# Shaping a minibinder for a ferritin-like diiron protein

The target was a ferritin-like diiron domain-containing protein from unclassified Candidatus Omnitrophota: MALDKGKIIKLMNEGLAMEYASQIQYLTQAAITTGPYADGLMARFAEIASDEMEHAKILRTRIAALGGVPTTKVGEIQIHKDSMQAVKINLRYERDTVDFYRKLLNLIPHDEVILYEAIEHVLQDSEEHVEELERLVGK

The binder began as a three-helix design of 66 residues: SSAAEAALEAFLSELDKNDPIFPKIAKSIIKVLKEFGEKNPDRAKVVEEFLKKLEEAIAKAEEEAQ

A model of the two together, with the target as the first chain:
Amino acid sequence: MALDKGKIIKLMNEGLAMEYASQIQYLTQAAITTGPYADGLMARFAEIASDEMEHAKILRTRIAALGGVPTTKVGEIQIHKDSMQAVKINLRYERDTVDFYRKLLNLIPHDEVILYEAIEHVLQDSEEHVEELERLVGK
Amino acid sequence: SSAAEAALEAFLSELDKNDPIFPKIAKSIIKVLKEFGEKNPDRAKVVEEFLKKLEEAIAKAEEEAQ
């Protein structure tokens, strides 16, 4: 099946806007996190923010390689005063992100190796974030 | 505090100050935290301290990007 570049670029730009929002959300959440064990949770949020910035760099590179123009749009951002509510907000966000990248990956032929592996890597990282956040909420 | 400072430094060290997205990201962070501080006066000092460090790091990063 041939790659539909126009559709893939559009979806990757939606993902890029999500990644920009996510990195801001995690960094700002790290900045305002308080309470017992706050230092550890702040470090987790900040580390994930750095991962989201790397995801944005990957998406920008792959969009340009396809002949697209990387978006500068930033998606929705949510933060919360209560740290456990913040973990739950981010868990929901990461689950939506996993669903998004699973659908995107299904549209990419396996012989588009560089593109496929790039999206698979971002998906894998998002799945790992879900697992980590689930452990924090006690699932 | 020191974990947040290290995280901010790591985050900003990876930002490309010449990237068109950089001003939008910085503006979004400032907007989100200012709105949070207005809604949460008991946290306003933490917000102000973080924003001060963010502005210092942005200025340092812009100086290095020249």

The site was mostly helical. Target residues Tyr20, Ile24, Leu27, Ile32 and Met53 offered a nonpolar surface, bordered by Arg60 and by loops carrying Thr34, Thr72, Ile77, Ile79 and Lys81. All structures and binding changes here were computed, and none was checked by experiment.

## Helix 1 and the far end of helix 2

The first mutant combined A4Y, F11S and L15W, and predicted affinity decreased. Binder Phe11 had rested against target Gln23, Leu27 and Met53, a patch that serine hardly reached. The new tryptophan covered those residues and the tyrosine met target Ala30 and Met42, apparently without making up the loss.

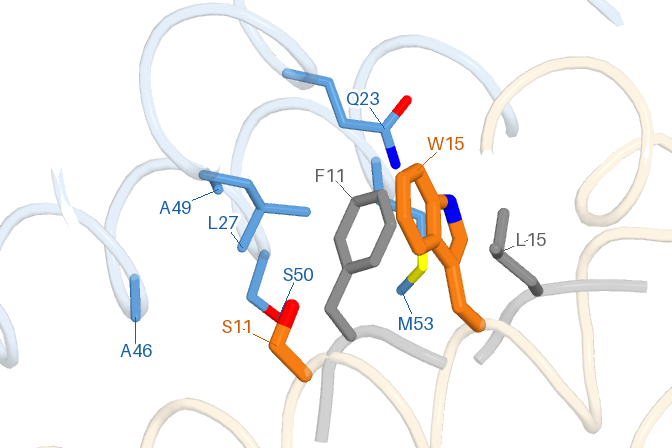
F11S and L15W near target Gln23, Leu27 and Met53, with old side chains gray, new ones orange and target residues blue. These views use one predicted model apiece and draw its polar contacts as dashes; the discussion ignores those that don't recur across predictions.

Together, A7L, F36I and N40E were predicted to diminish binding sharply. Binder Ala7 had sat against target Ala46, and binder Phe36 against target Ile32, Ile79 and Lys81. The mutant could not be placed reliably, so crowding by the larger leucine was only a guess.

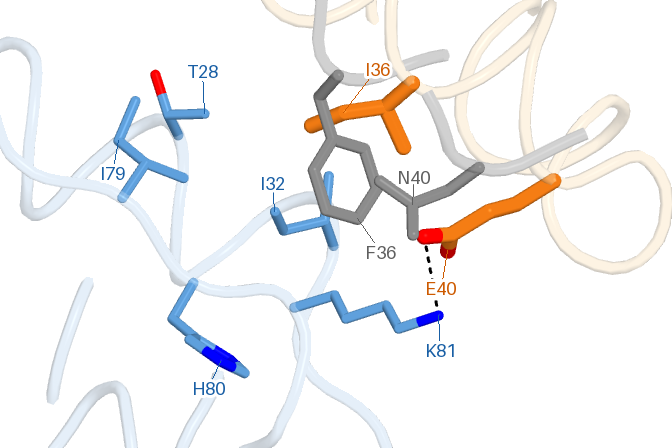
F36I and N40E beside target Ile32, Ile79 and Lys81.

With E5D alone, predicted affinity was lower. Neither acid touched the target steadily, yet binder helix 2 lost contacts with target Ile24 and Thr28. Aspartate suits helices less well than glutamate, which may have mattered.

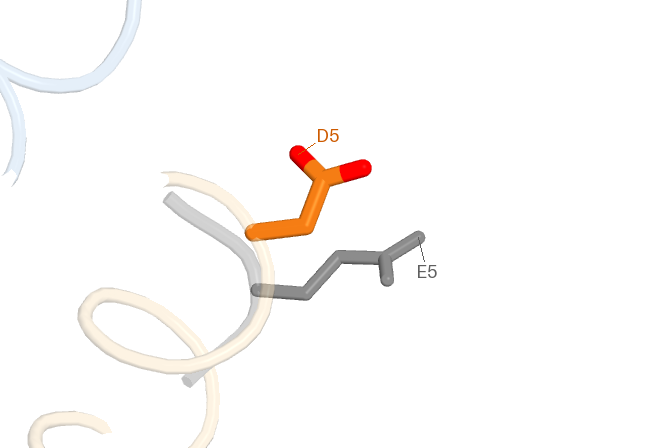
E5D, with no target residue close enough to draw.

The swaps L8R, V32Y and F36A were predicted to boost binding, and this mutant became the parent sequence, the base for further swaps. Where leucine had grazed target Leu27, binder Arg8 lay against target Ala30 and hydrogen-bonded to its backbone. Binder Tyr32 kept valine's contacts with target Ile77 and Ile79 while trading Thr28 for Ile24, plausibly a good setting for a broad ring. The small binder Ala36 retained only target Ile32. No single swap could be credited.

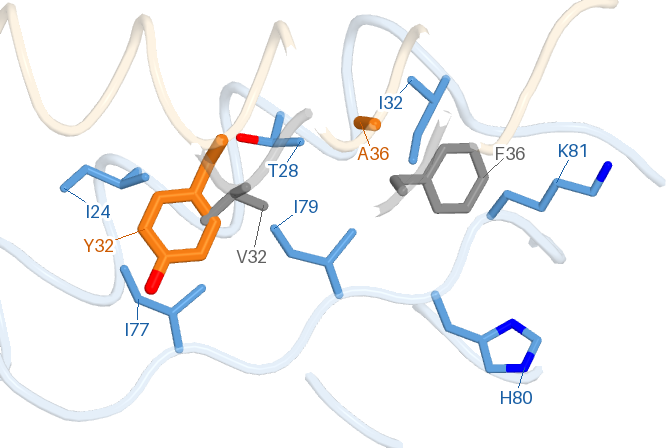
V32Y and F36A among target Ile24, Ile32, Ile77 and Ile79.

## Around target Met53 and Ile24

A mutant carrying F11Y, I21F and R43I was strongly disfavored by the calculation. Tyrosine preserved the ring's packing and added a hydrogen bond to target Gln23, while binder Phe21 left target Tyr20 for Arg60 and Pro70. Binder Ile43 lost arginine's packing against target Thr34 and Met42 and its hydrogen bond to the target Thr33 backbone, a likely cost.

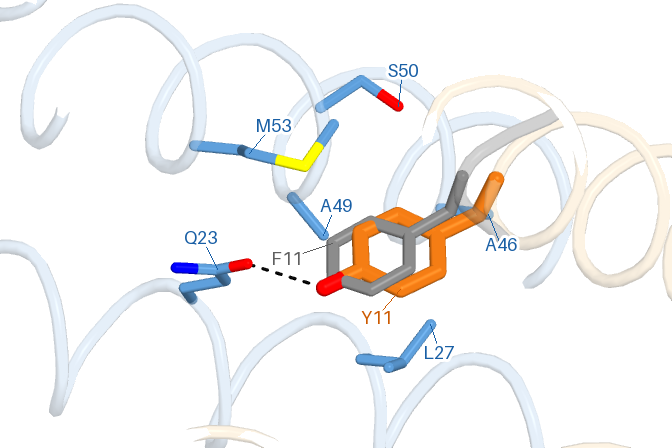
F11Y with target Gln23, Leu27 and Met53.

S28I made the design far less likely to bind, by the model. Both side chains touched target Ile24, so the extra bulk found no new partner. Elsewhere, binder Arg8 let go of target Ala30 and binder Asp16 lost a salt bridge to target Arg60, suggesting that isoleucine disturbed the overall fit.

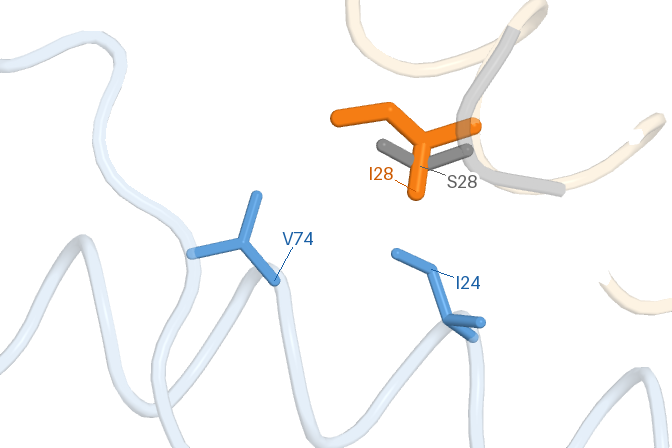
S28I next to target Ile24 and Val74.

Predicted affinity fell with A4L, E14L and Y32V. Binder Leu14 gained target Met53, but binder Leu4 lost alanine's contacts with target Met42 and Ala43. Valine at binder position 32 touched target Ile24 and Thr28 without reaching Ile77 or Ile79, perhaps loosening the hold on that loop.

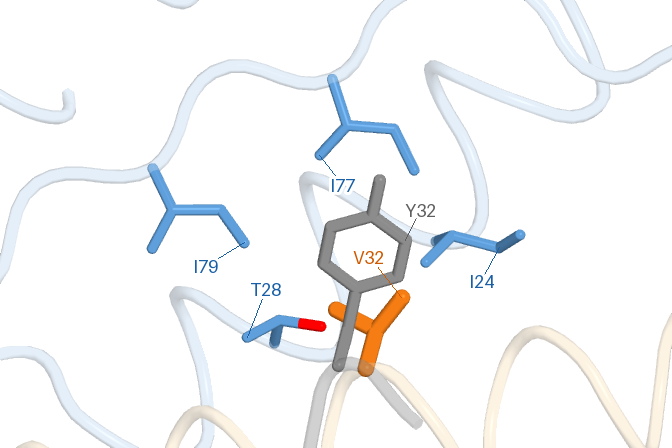
Y32V facing target Ile24, Thr28, Ile77 and Ile79.

For K24R, Y32L and F50Y, predicted affinity was much lower. Arginine kept lysine's hydrogen bond to the target Thr72 backbone. However, binder Leu32 held only target Ile79, and binder Tyr50 lost phenylalanine's contact with target Leu27. Thinner nonpolar packing was a plausible cause.

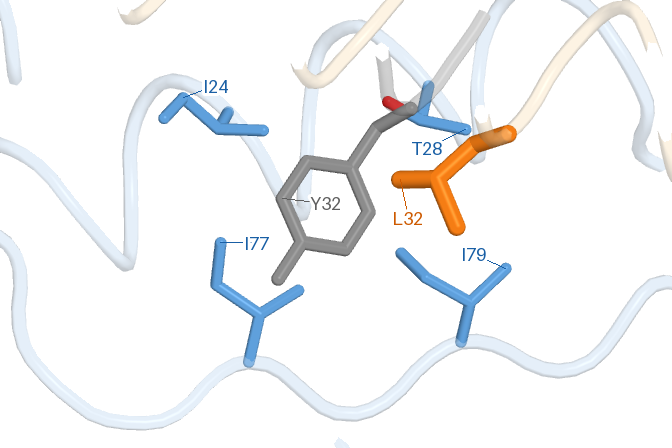
Y32L near target Ile24, Ile77 and Ile79.

## The margins and helix 3

The calculation disfavored F22E. The phenylalanine had no steady target contact, whereas glutamate touched target Thr72, but the binder's links to target Ala30 and Arg60 suffered. The ring may have been supporting the binder's own fold.

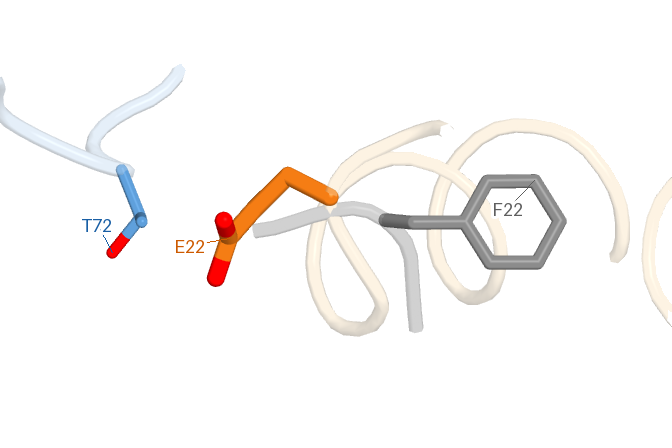
F22E beside target Thr72.

A3V brought a large decrease in predicted affinity. Alanine had just brushed target Ala43, and valine just brushed target Asp39, which explained little. Binder Arg8 and Phe11 lost their respective contacts with target Ala30 and Gln23, possibly because branched valine unsettled helix 1.

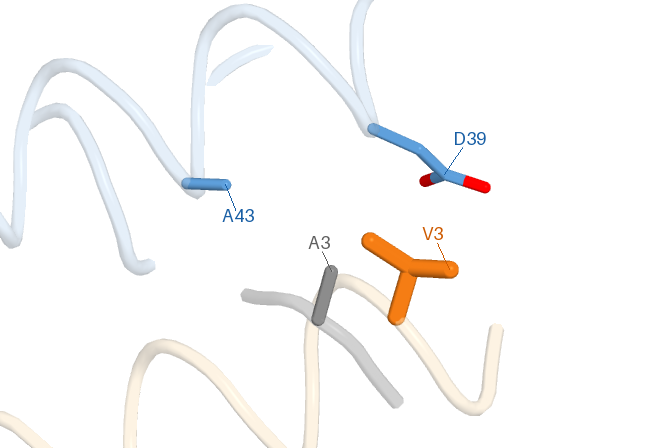
A3V near target Asp39 and Ala43.

Combining L33K, R43A and V47I was predicted to diminish binding greatly, and no trustworthy arrangement of the complex emerged. The mutant put a charge where binder Leu33 had met target Thr28 and removed the arginine that held the target's Thr33 and Thr34. Either could have contributed, as could enlarging binder Val47 near target Ala31.

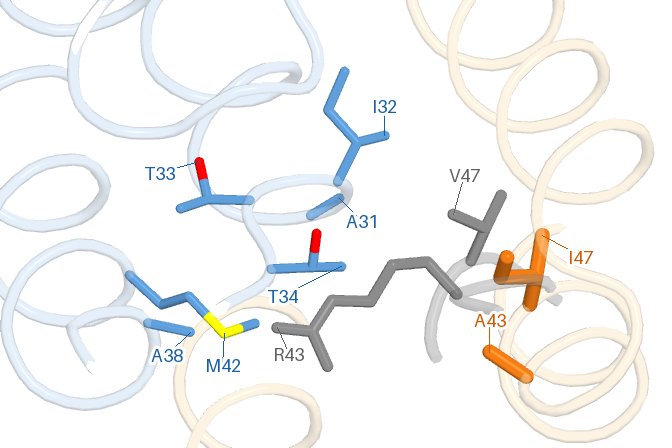
R43A and V47I by target Ala31, Ile32, Thr33, Thr34 and Met42.

## The face around target Leu27 and Met53

Predicted affinity increased with E14K, which joined the parent sequence. Glutamate had only skimmed target Ser50 and Met53, while lysine settled against the methionine. Its longer run of methylene groups probably suited that nonpolar side chain, though the reversed charge may also have helped.

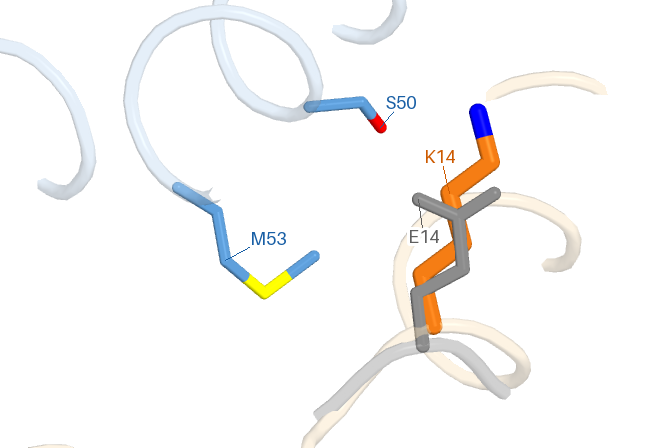
E14K alongside target Ser50 and Met53.

By the model, the mutant with F11L, D19W and I25H was much less likely to bind. The binder shifted, with its Leu11 moving to target Ala30 and Ala46 and its Trp19 occupying the patch at target Gln23, Leu27 and Met53. Binder His25 hydrogen-bonded to target Gln23, but the salt bridge from binder Asp19 to target Arg60 was gone.

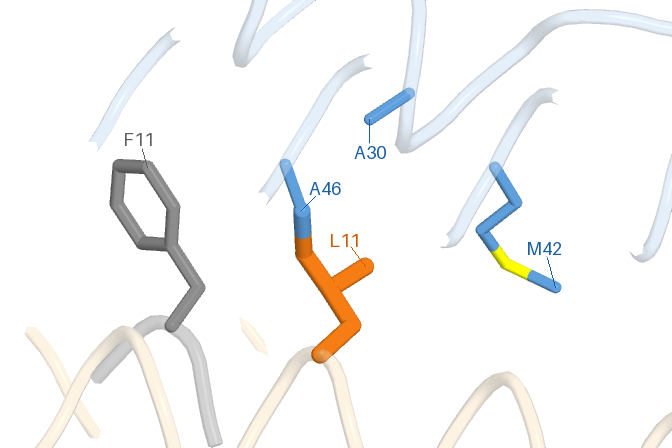
F11L near target Ala30, Met42 and Ala46, with the old binder laid onto the new pose.

F11S, I21M and I29R lowered predicted affinity steeply and left the binder's placement uncertain. The old side chains had covered target Tyr20, Leu27 and Met53, among others. Losing a ring while bringing a charge toward target Leu27 probably suited this greasy surface poorly.

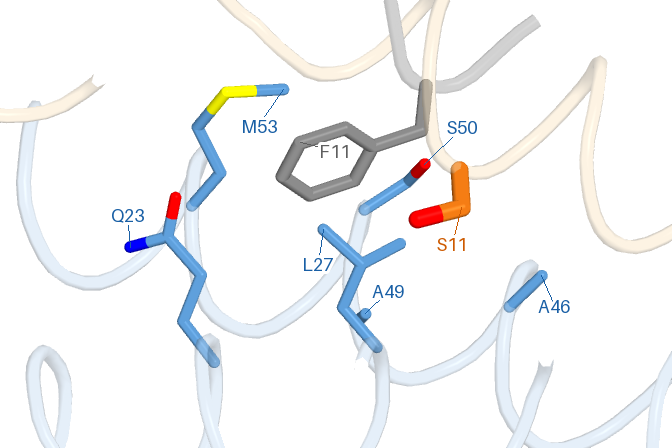
F11S near target Gln23, Leu27 and Met53, with the mutant laid onto the earlier design's pose.

## From target Leu27 to the Thr34 loop

The calculation favored D16E, I29S and D42E, and all three entered the parent sequence. Binder Glu42 traded aspartate's salt bridge with target Lys81 for packing against target Thr34. Binder Ser29 largely withdrew from target Leu27, and binder Glu16 made no lasting contact. Meanwhile, binder Lys14 gained target Ser50 and binder Phe22 gained target Met53, so the benefit may have come from a subtle resettling.

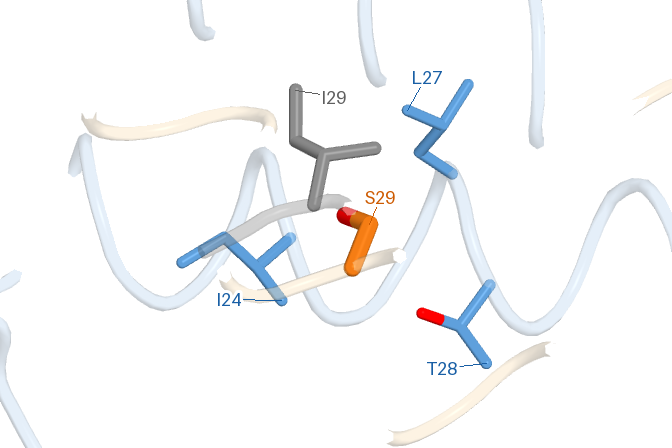
I29S beside target Ile24, Leu27 and Thr28.

After R43K, predicted affinity was lower. Lysine kept the charge and the contacts with target Ile32 and Thr34, but lost target Met42 and the hydrogen bond to the Thr33 backbone. Arginine's reach and guanidinium group therefore seemed to matter beyond charge alone.

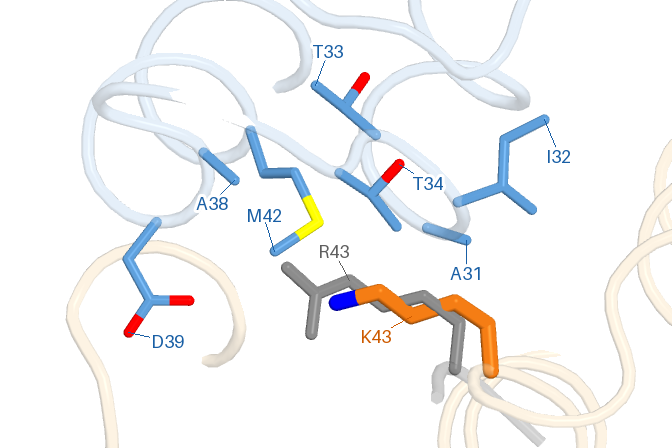
R43K among target Ile32, Thr33, Thr34 and Met42.

## The whole interface

The best design carried L8R, E14K, D16E, I29S, V32Y, F36A and D42E. Its interface was modelled with confidence, and its predicted affinity was far higher than at the start.

Its sequence was: SSAAEAAREAFLSKLEKNDPIFPKIAKSSIKYLKEAGEKNPERAKVVEEFLKKLEEAIAKAEEEAQ

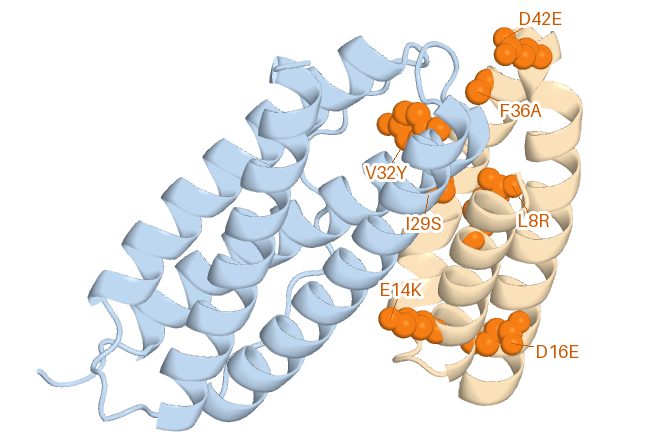
The final complex, with the target pale blue, the binder pale orange and side chains that differ from the start as orange spheres.

The predictions favored aromatic rings over the target's nonpolar surface: binder Phe11 on target Leu27 and Met53, binder Tyr32 on target Ile24 and Ile77, binder Phe22 on target Tyr20 and Met53, and binder Phe50 on target Leu27. Around these, they favored long basic side chains, with binder Arg8 and Arg43 bonding to the target backbone and binder Lys14 lying on target Met53. Binder Asp19 supplied an acid for target Arg60. Single swaps supported the choices at binder positions 14, 22 and 43, while the others rested on contacts and combined swaps.

The calculation disfavored branched replacements for binder Ala3 and Ser28, aspartate at binder position 5, glutamate at 22, and every mutant that replaced binder Phe11 or Arg43. Extra bulk or a new hydrogen bond often failed to raise predicted affinity when established contacts were lost elsewhere.